Biochemist: The target is bacterial peptidoglycan-associated protein: MTTAVSAPPPAPAPAPPPAPAPAPVVPPPPPTVAPAPAPAPPPAPAPAPAPGPAPAREYTANAALADVHFDFDKAVIRRGDVKILDASAGWLKANPEQLLLIEGHCDERGTNEYNLALGERRAKAAMSYLVSRGVQASRITLISYGKERPLCTEKAERCWAQNRRDHFLVKAR

The starting nanobody, numbered sequentially rather than by an antibody scheme, is: QVQLQESGGGLVQPGGSLRLSCAASGTTSGGYAMGWYRQAPGKERELVASIFSLGRTKYAESVEGRFTISRDNVKNTLYLQMNSLKPEDTAMYYCRDYIDESWGQGTQVTVSS

The two are predicted to dock like this:
């Protein structure tokens, strides 16, 4: 089964225009050199055989790792949520066997692909902060759900503000 | 800010193949969200393909089954394998980094009989 998620959901949602495609990129760029046309192809991505069936551990929520929230169309960690991430970093450092999954989430406004990208930025912002506080990047995995997994569906700011969040899950290595 | 450099465009016959590359300098970390867009003369720029964290991909309906987006995290290079090319695929192709919201300069693909 293929997921044709690039299949067209309707045009982007209305109220605030999302940042459009960037300004015309056709203006005279800095002195670009046309590179040779034949770039080296990447190596085949043939991973080693998967290890045997280790006990499956699932990422689960943990009360020590609270959500952080974002303003509309922003991926900047709010000042009030910095304290939440400081506490999360402390817990993660005290529990070094735990791996972290950061889920980026958005409210319903905008296209699915726009919100997938925004959710990636939100998850990355939290990761960057946690890494700056001493959590190893190798322990952290990101995923964006964009607007695909809302907490609520009402078309009101109370609901939208709840959906603009990062959610944190952990599992033992 | 990440700098993006596309390459691999050129002239190809219908039914042919090309592989586009987008080299990223200034290093994106492990949370990659990048994509390819294209713009034909007189048309708006349109999304072609995206790749997100954990290798999740999305494709425009017009290219699904023919194009494959991929990424080499060691080389920090995004690829677009384009097979079964049609004249309507003729466009300037741009790489975009969704984290930094940056664009490459573009590489021309021309499919003509």
């Amino acid at each position: 089964m293929t997921t044709a998620v690039s299949a067209p959901p309707p045009a982007p949602a209305p109220a605030p225009p999302p940042a459009p495609a960037p300004a015309p990129v056709v203006p005279p760029p800095p002195p670009t050199v046309a590179p040779a046309p034949a770039p080296a192809p990447p190596p085949a991505p043939a991973p080693a055989p998967a290890p045997g069936p280790a006990p499956a551990r699932e990422y689960t929520a943990n009360a020590a790792l609270a959500d952080v929230h974002f303003d509309f169309d922003k991926a900047v960690i709010r000042r009030g949520d910095v304290k939440i991430l400081d506490a999360s970093a402390g817990w993660l450092k005290a529990n070094p066997e735990q791996l972290l999954l950061i889920e980026g989430h958005c409210d319903e406004r905008g296209t699915n692909e726009y919100n997938l990208a925004l959710g990636e930025r939100r998850a990355k912002a939290a990761m960057s902060y946690l890494v700056s506080r001493g959590v190893q990047a190798s322990r952290i995995t990101l995923i964006s759900y964009g607007k695909e997994r809302p907490l609520c569906t009402e078309k009101a700011e109370r609901c939208w503000a709840q959906n603009r969040r990062d959610h944190f899950l952990v599992k033992a290595r | 800010q990440v700098q993006l450099q596309e390459s691999g465009g050129g002239l190809v016959q219908p039914g042919g193949s090309l592989r586009l590359s987008c080299a990223a300098s200034g290093t994106t970390s492990g949370g990659y969200a990048m994509g390819w867009y294209r713009q034909a003369p007189g048309k708006e720029r349109e999304l072609v393909a995206s790749i997100f964290s954990l290798g999740r991909t999305k494709y425009a309906e017009s290219v699904e089954g023919r194009f494959t987006i991929s990424r080499d995290n060691v080389k920090n290079t995004l690829y677009l394998q384009m097979n079964s090319l049609k004249p309507e695929d003729t466009a300037m192709y741009y790489c975009r980094d969704y984290i930094d919201e940056s664009w490459g300069q573009g590489t021309q693909v021309t499919v003509s009989s």

Structural biologist: Every complex we discuss is modelled, and the binding outcomes are predictions from those models, not measurements.

Biochemist: The first round is L54I, in the nanobody's CDR2. What happens?

Structural biologist: It ranks far worse than the start. Leu54 rests against the target's Ile143, whereas the variant has no reliable pose. Isoleucine is similarly hydrophobic but branches nearer the backbone, so shape probably matters here.

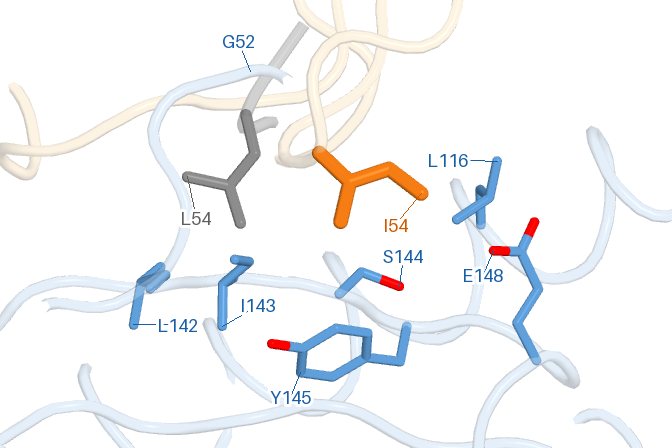
L54I near target Ile143, with the old side chain gray, the new one orange and target residues blue. These views use one predicted model apiece and draw its polar contacts as dashes; a bond that most other predictions lack is treated as absent in the text.

Biochemist: What about R56H, in the same loop?

Structural biologist: It is predicted to weaken binding greatly. Arg56 forms a salt bridge with target Glu148. Histidine, shorter and mostly neutral, probably cannot replace it, and the binder's placement becomes uncertain.

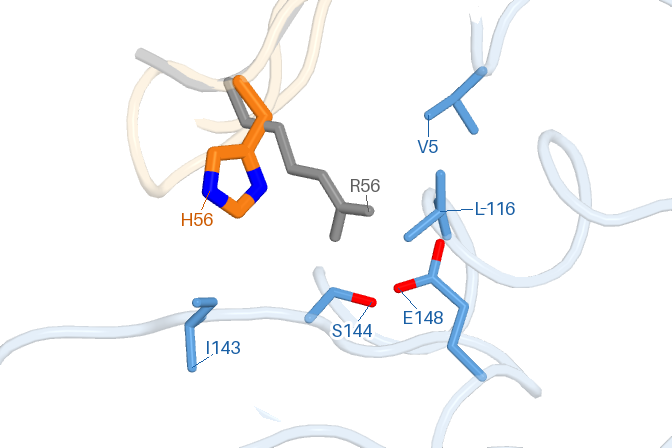
R56H overlaid on the earlier pose, near target Leu116 and Glu148.

Biochemist: And Y32R, in CDR1?

Structural biologist: That underperforms badly in silico. Tyr32 only grazes target Glu120, so its contacts don't explain why the arginine variant lacks a dependable pose.

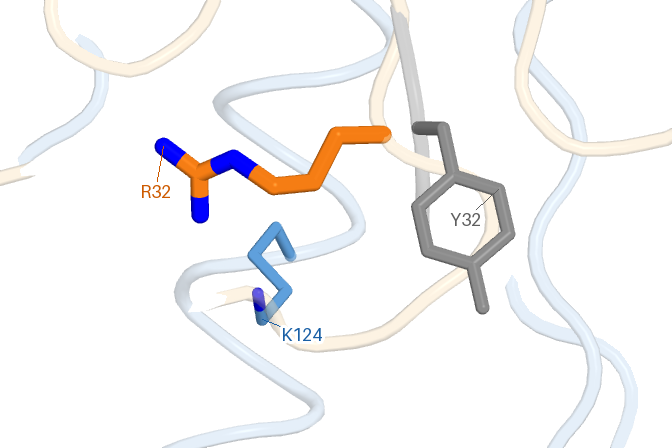
Y32R overlaid on the earlier pose, near target Lys124.

Biochemist: How does R56T fare?

Structural biologist: It ranks far worse, with no convincing complex. Small, neutral threonine cannot form a salt bridge with target Glu148, which again suggests a need for reach and positive charge.

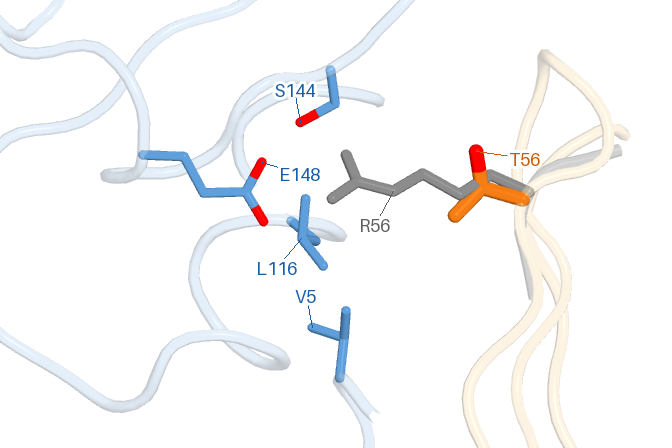
R56T overlaid on the earlier pose, near target Leu116 and Glu148.

Biochemist: What does K58A do in CDR2?

Structural biologist: Predicted binding weakens sharply. Lys58 lies against target Leu116, and alanine may leave too little side chain to touch that helix. The variant cannot be placed reliably.

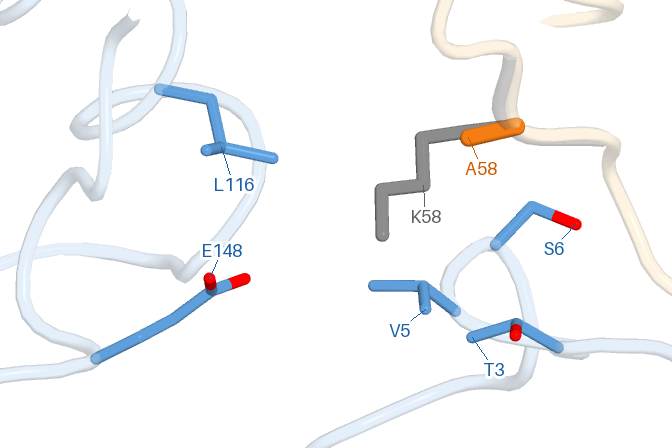
K58A overlaid on the earlier pose, near target Leu116 and Glu148.

Biochemist: And I99V, in CDR3?

Structural biologist: It ranks far worse. Ile99 nestles against target Glu120, Arg121 and Lys124, whose carbon stems offer nonpolar surface despite their charged tips. Valine, one carbon smaller, may underfill that space, and its pose is uncertain.

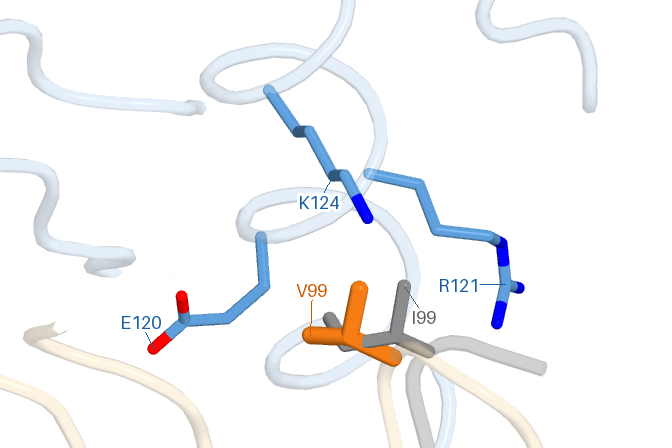
I99V beside target Glu120, Arg121 and Lys124.

Biochemist: What comes of Y59Q, in CDR2?

Structural biologist: It ranks worse, so the starting design remains the current lead. Tyr59 has no consistent target contact and the variant has no trustworthy pose, leaving the loss unexplained.

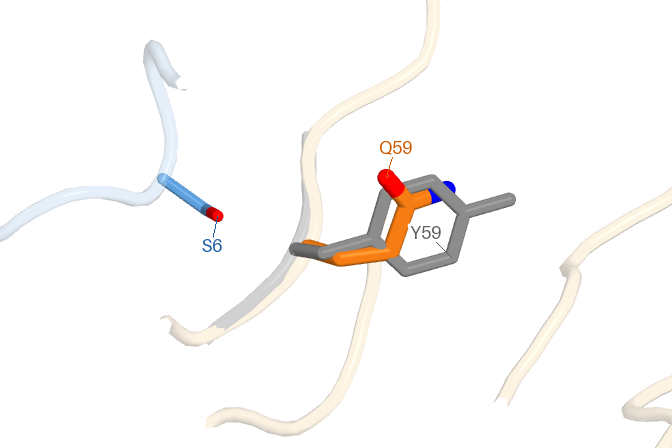
Y59Q overlaid on the earlier pose, near target Ser6.

Biochemist: How about Y98M, in CDR3?

Structural biologist: It outperforms the start in silico and becomes the current lead. Like tyrosine, Met98 touches target Ala117 and hydrogen-bonds through its backbone to Arg121, but the binder adopts a different pose. Flexible methionine may settle against the helix more easily than a rigid ring, though the unchanged contacts don't establish why.

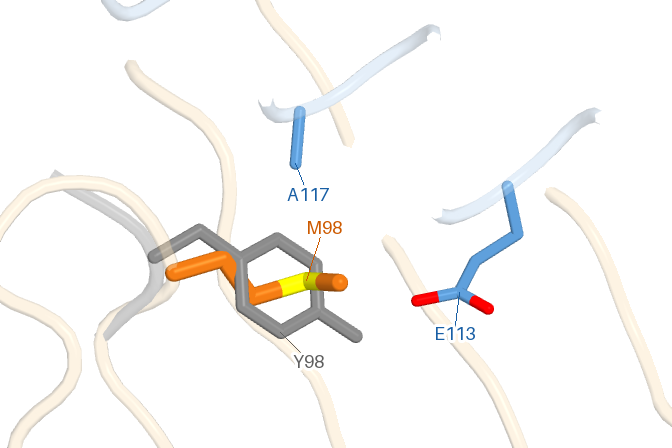
Y98M near target Glu113 and Ala117, with the old binder overlaid on the new pose.

Biochemist: With Met98 carried forward, what does K58T do?

Structural biologist: It is predicted to strengthen binding greatly. The pose shifts, and Thr58 meets target Glu113 where lysine met Leu116. Given the alanine result, a compact side chain with some bulk may fit best, although alanine was tried before Met98 was present. The current lead now carries Y98M and K58T.

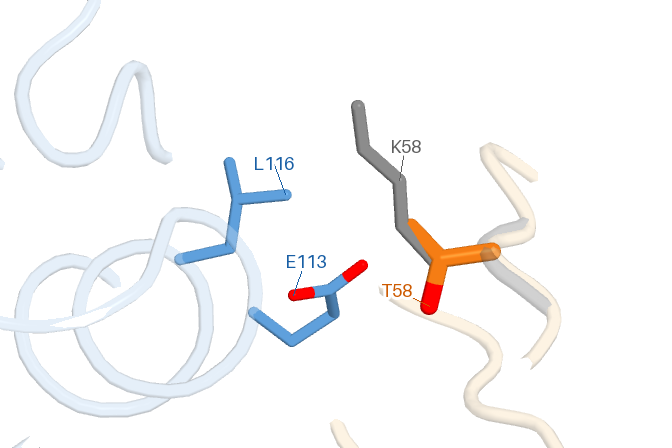
K58T near target Glu113 and Leu116, with the old binder overlaid on the new pose.

Biochemist: What does R56H do on this background?

Structural biologist: It ranks far worse than the current lead. Arg56 now leans on target Leu116 as well as pairing with Glu148, and histidine again yields no reliable complex. The preference for arginine seems to survive the change of pose.

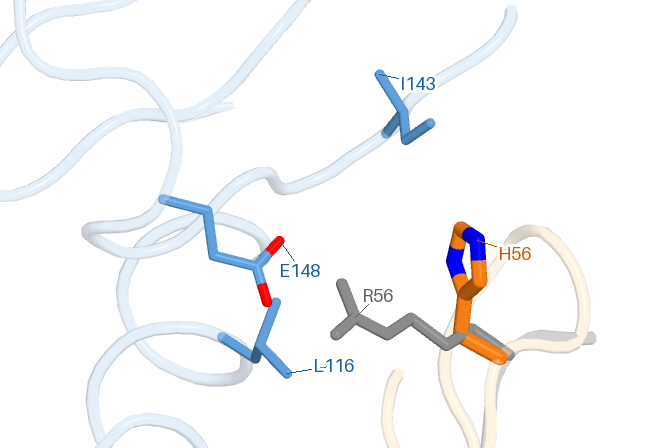
R56H overlaid on the earlier pose, near target Leu116, Ile143 and Glu148.

Biochemist: And A33H, in CDR1?

Structural biologist: Binding is expected to weaken substantially. Ala33 sits against target Glu120 and hydrogen-bonds to it through the backbone. The variant's placement is unresolved, perhaps because a ring crowds that close approach.

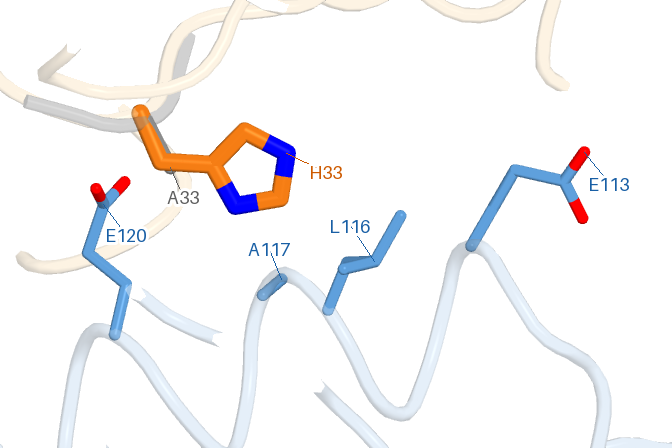
A33H overlaid on the earlier pose, near target Ala117 and Glu120.

Biochemist: What about F52M, in CDR2?

Structural biologist: It underperforms by a wide margin in silico. Phe52 covers Leu116, Ala117 and Glu120 on the target helix. Methionine is hydrophobic too, but lacks the flat face that probably suits this patch, and no dependable pose emerges.

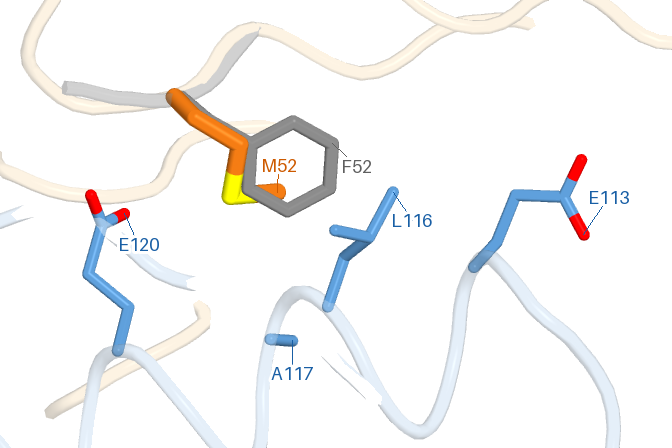
F52M overlaid on the earlier pose, near target Leu116, Ala117 and Glu120.

Biochemist: How does F52W compare with the current lead?

Structural biologist: It also ranks far worse, with no clear docking arrangement. Being aromatic is apparently not enough, and the larger ring system may not fit where phenylalanine meets the helix.

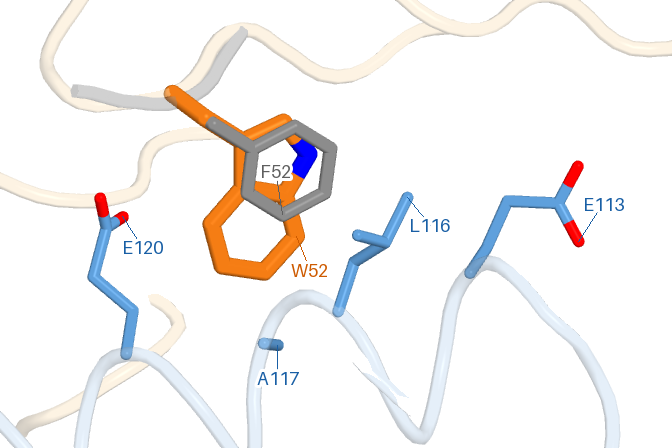
F52W overlaid on the earlier pose, near target Leu116, Ala117 and Glu120.

Biochemist: Back in CDR3, what does I99F do?

Structural biologist: It is predicted to weaken binding severely. In the current lead, Ile99 touches target Glu120 and Arg121, while the phenylalanine variant cannot be positioned with confidence. Together with valine's result, that suggests a narrow tolerance for size and shape.

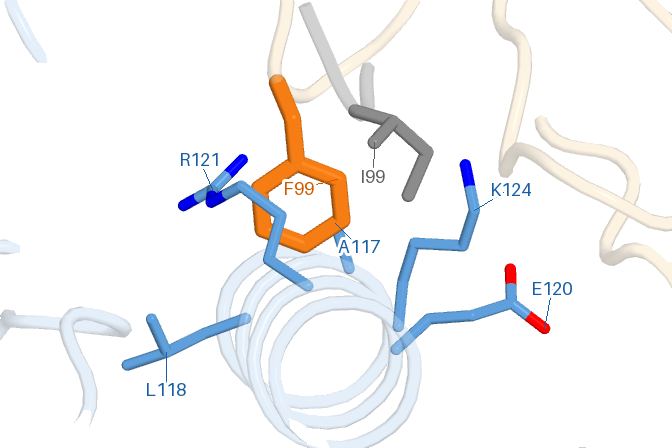
I99F overlaid on the earlier pose, near target Glu120, Arg121 and Lys124.

Biochemist: And F52I?

Structural biologist: That ranks far worse, and the complex is uncertain. Branched isoleucine probably cannot spread across target Leu116, Ala117 and Glu120 as the phenyl ring does.

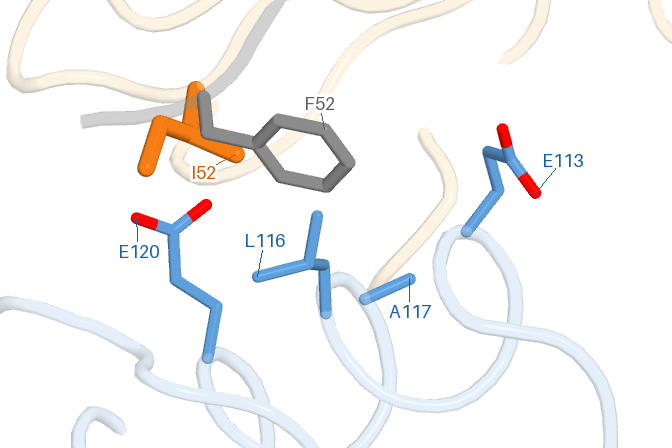
F52I overlaid on the earlier pose, near target Leu116, Ala117 and Glu120.

Biochemist: What happens with S53W, in CDR2?

Structural biologist: It underperforms heavily in silico. Ser53 hydrogen-bonds to target Glu120 through both backbone and side chain, and also to the backbone of Leu142. Tryptophan removes the hydroxyl and adds considerable bulk, either of which could explain the lack of a credible pose.

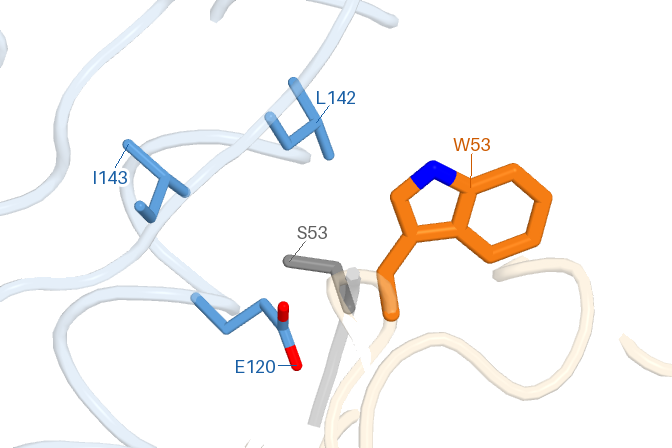
S53W overlaid on the earlier pose, near target Glu120, Leu142 and Ile143.

Biochemist: And S53M?

Structural biologist: It ranks far worse. In a shifted pose, Met53 keeps the backbone bond to target Glu120 and touches Glu120, Leu142 and Ile143, while the binder's Phe52 gains contact with target Glu113. The hydroxyl's hydrogen bonds are gone, however, and the added packing apparently does not compensate.

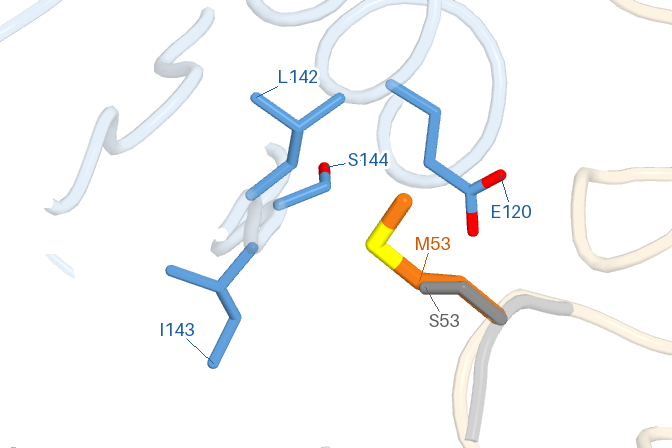
S53M near target Glu120, Leu142 and Ile143, with the old binder overlaid on the new pose.

Biochemist: How does F52L fare?

Structural biologist: Predicted binding is much weaker, with no reliable placement. Leucine keeps the hydrophobic character but loses the ring that covers target Leu116, Ala117 and Glu120. Taken together, the edits here suggest that phenylalanine's particular size and flatness matter.

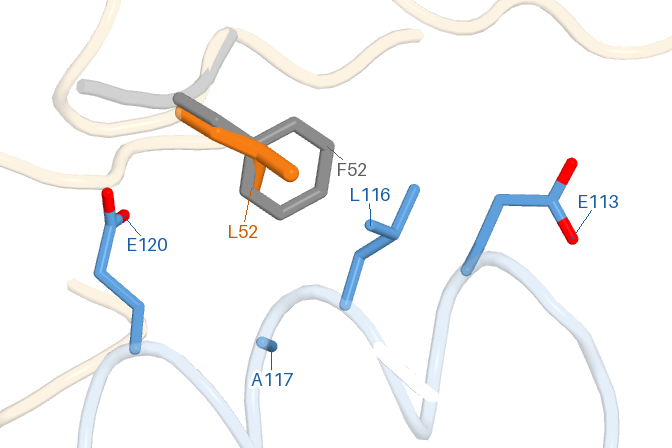
F52L overlaid on the earlier pose, near target Leu116, Ala117 and Glu120.

Biochemist: Which design is best overall?

Structural biologist: The one carrying Y98M and K58T, which ranks far better than the start and has a confidently predicted interface: QVQLQESGGGLVQPGGSLRLSCAASGTTSGGYAMGWYRQAPGKERELVASIFSLGRTTYAESVEGRFTISRDNVKNTLYLQMNSLKPEDTAMYYCRDMIDESWGQGTQVTVSS

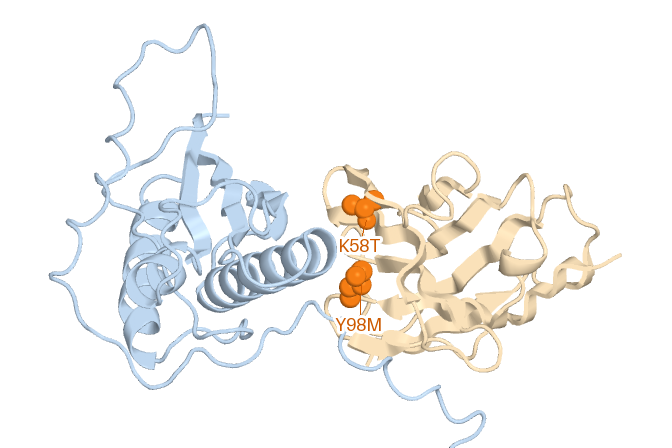
The final complex, with the target pale blue, the binder pale orange and the side chains changed by Y98M and K58T as orange spheres.

Biochemist: So what does this target want from a binder?

Structural biologist: The predictions favor a close fit along the target's helical surface from Glu113 to Lys124 and its neighbouring strand. At the centre, target Glu120 takes hydrogen bonds from the binder's small Ala33 and Ser53, with Phe52's flat ring and Ile99's branched chain alongside. Binder Leu54 supplies a hydrophobic contact with Thr141 and Ile143 on the strand. The gains come from flexible methionine at binder position 98, against target Ala117, and compact threonine at 58, against target Glu113.

Complementary charges flank that centre, with binder Arg56 pairing with target Glu148 and binder Glu101 with target Arg121. Binder Tyr32 ends up against target Lys124 and Leu142, while framework Leu47 meets target Glu113, and framework Arg45 and Trp103 reach the target's proline-rich stretch. No edit tests Glu101 or those framework contacts.

The predictions argue against adding bulk at binder positions 33 or 53, trading Ser53's hydrogen bonds for packing, removing Arg56's charge and reach, trimming 58 to alanine, or swapping Tyr32 for arginine or Tyr59 for glutamine. At 52, 54 and 99, even conservative hydrophobic swaps rank far worse, so the favored choice is to preserve those shapes.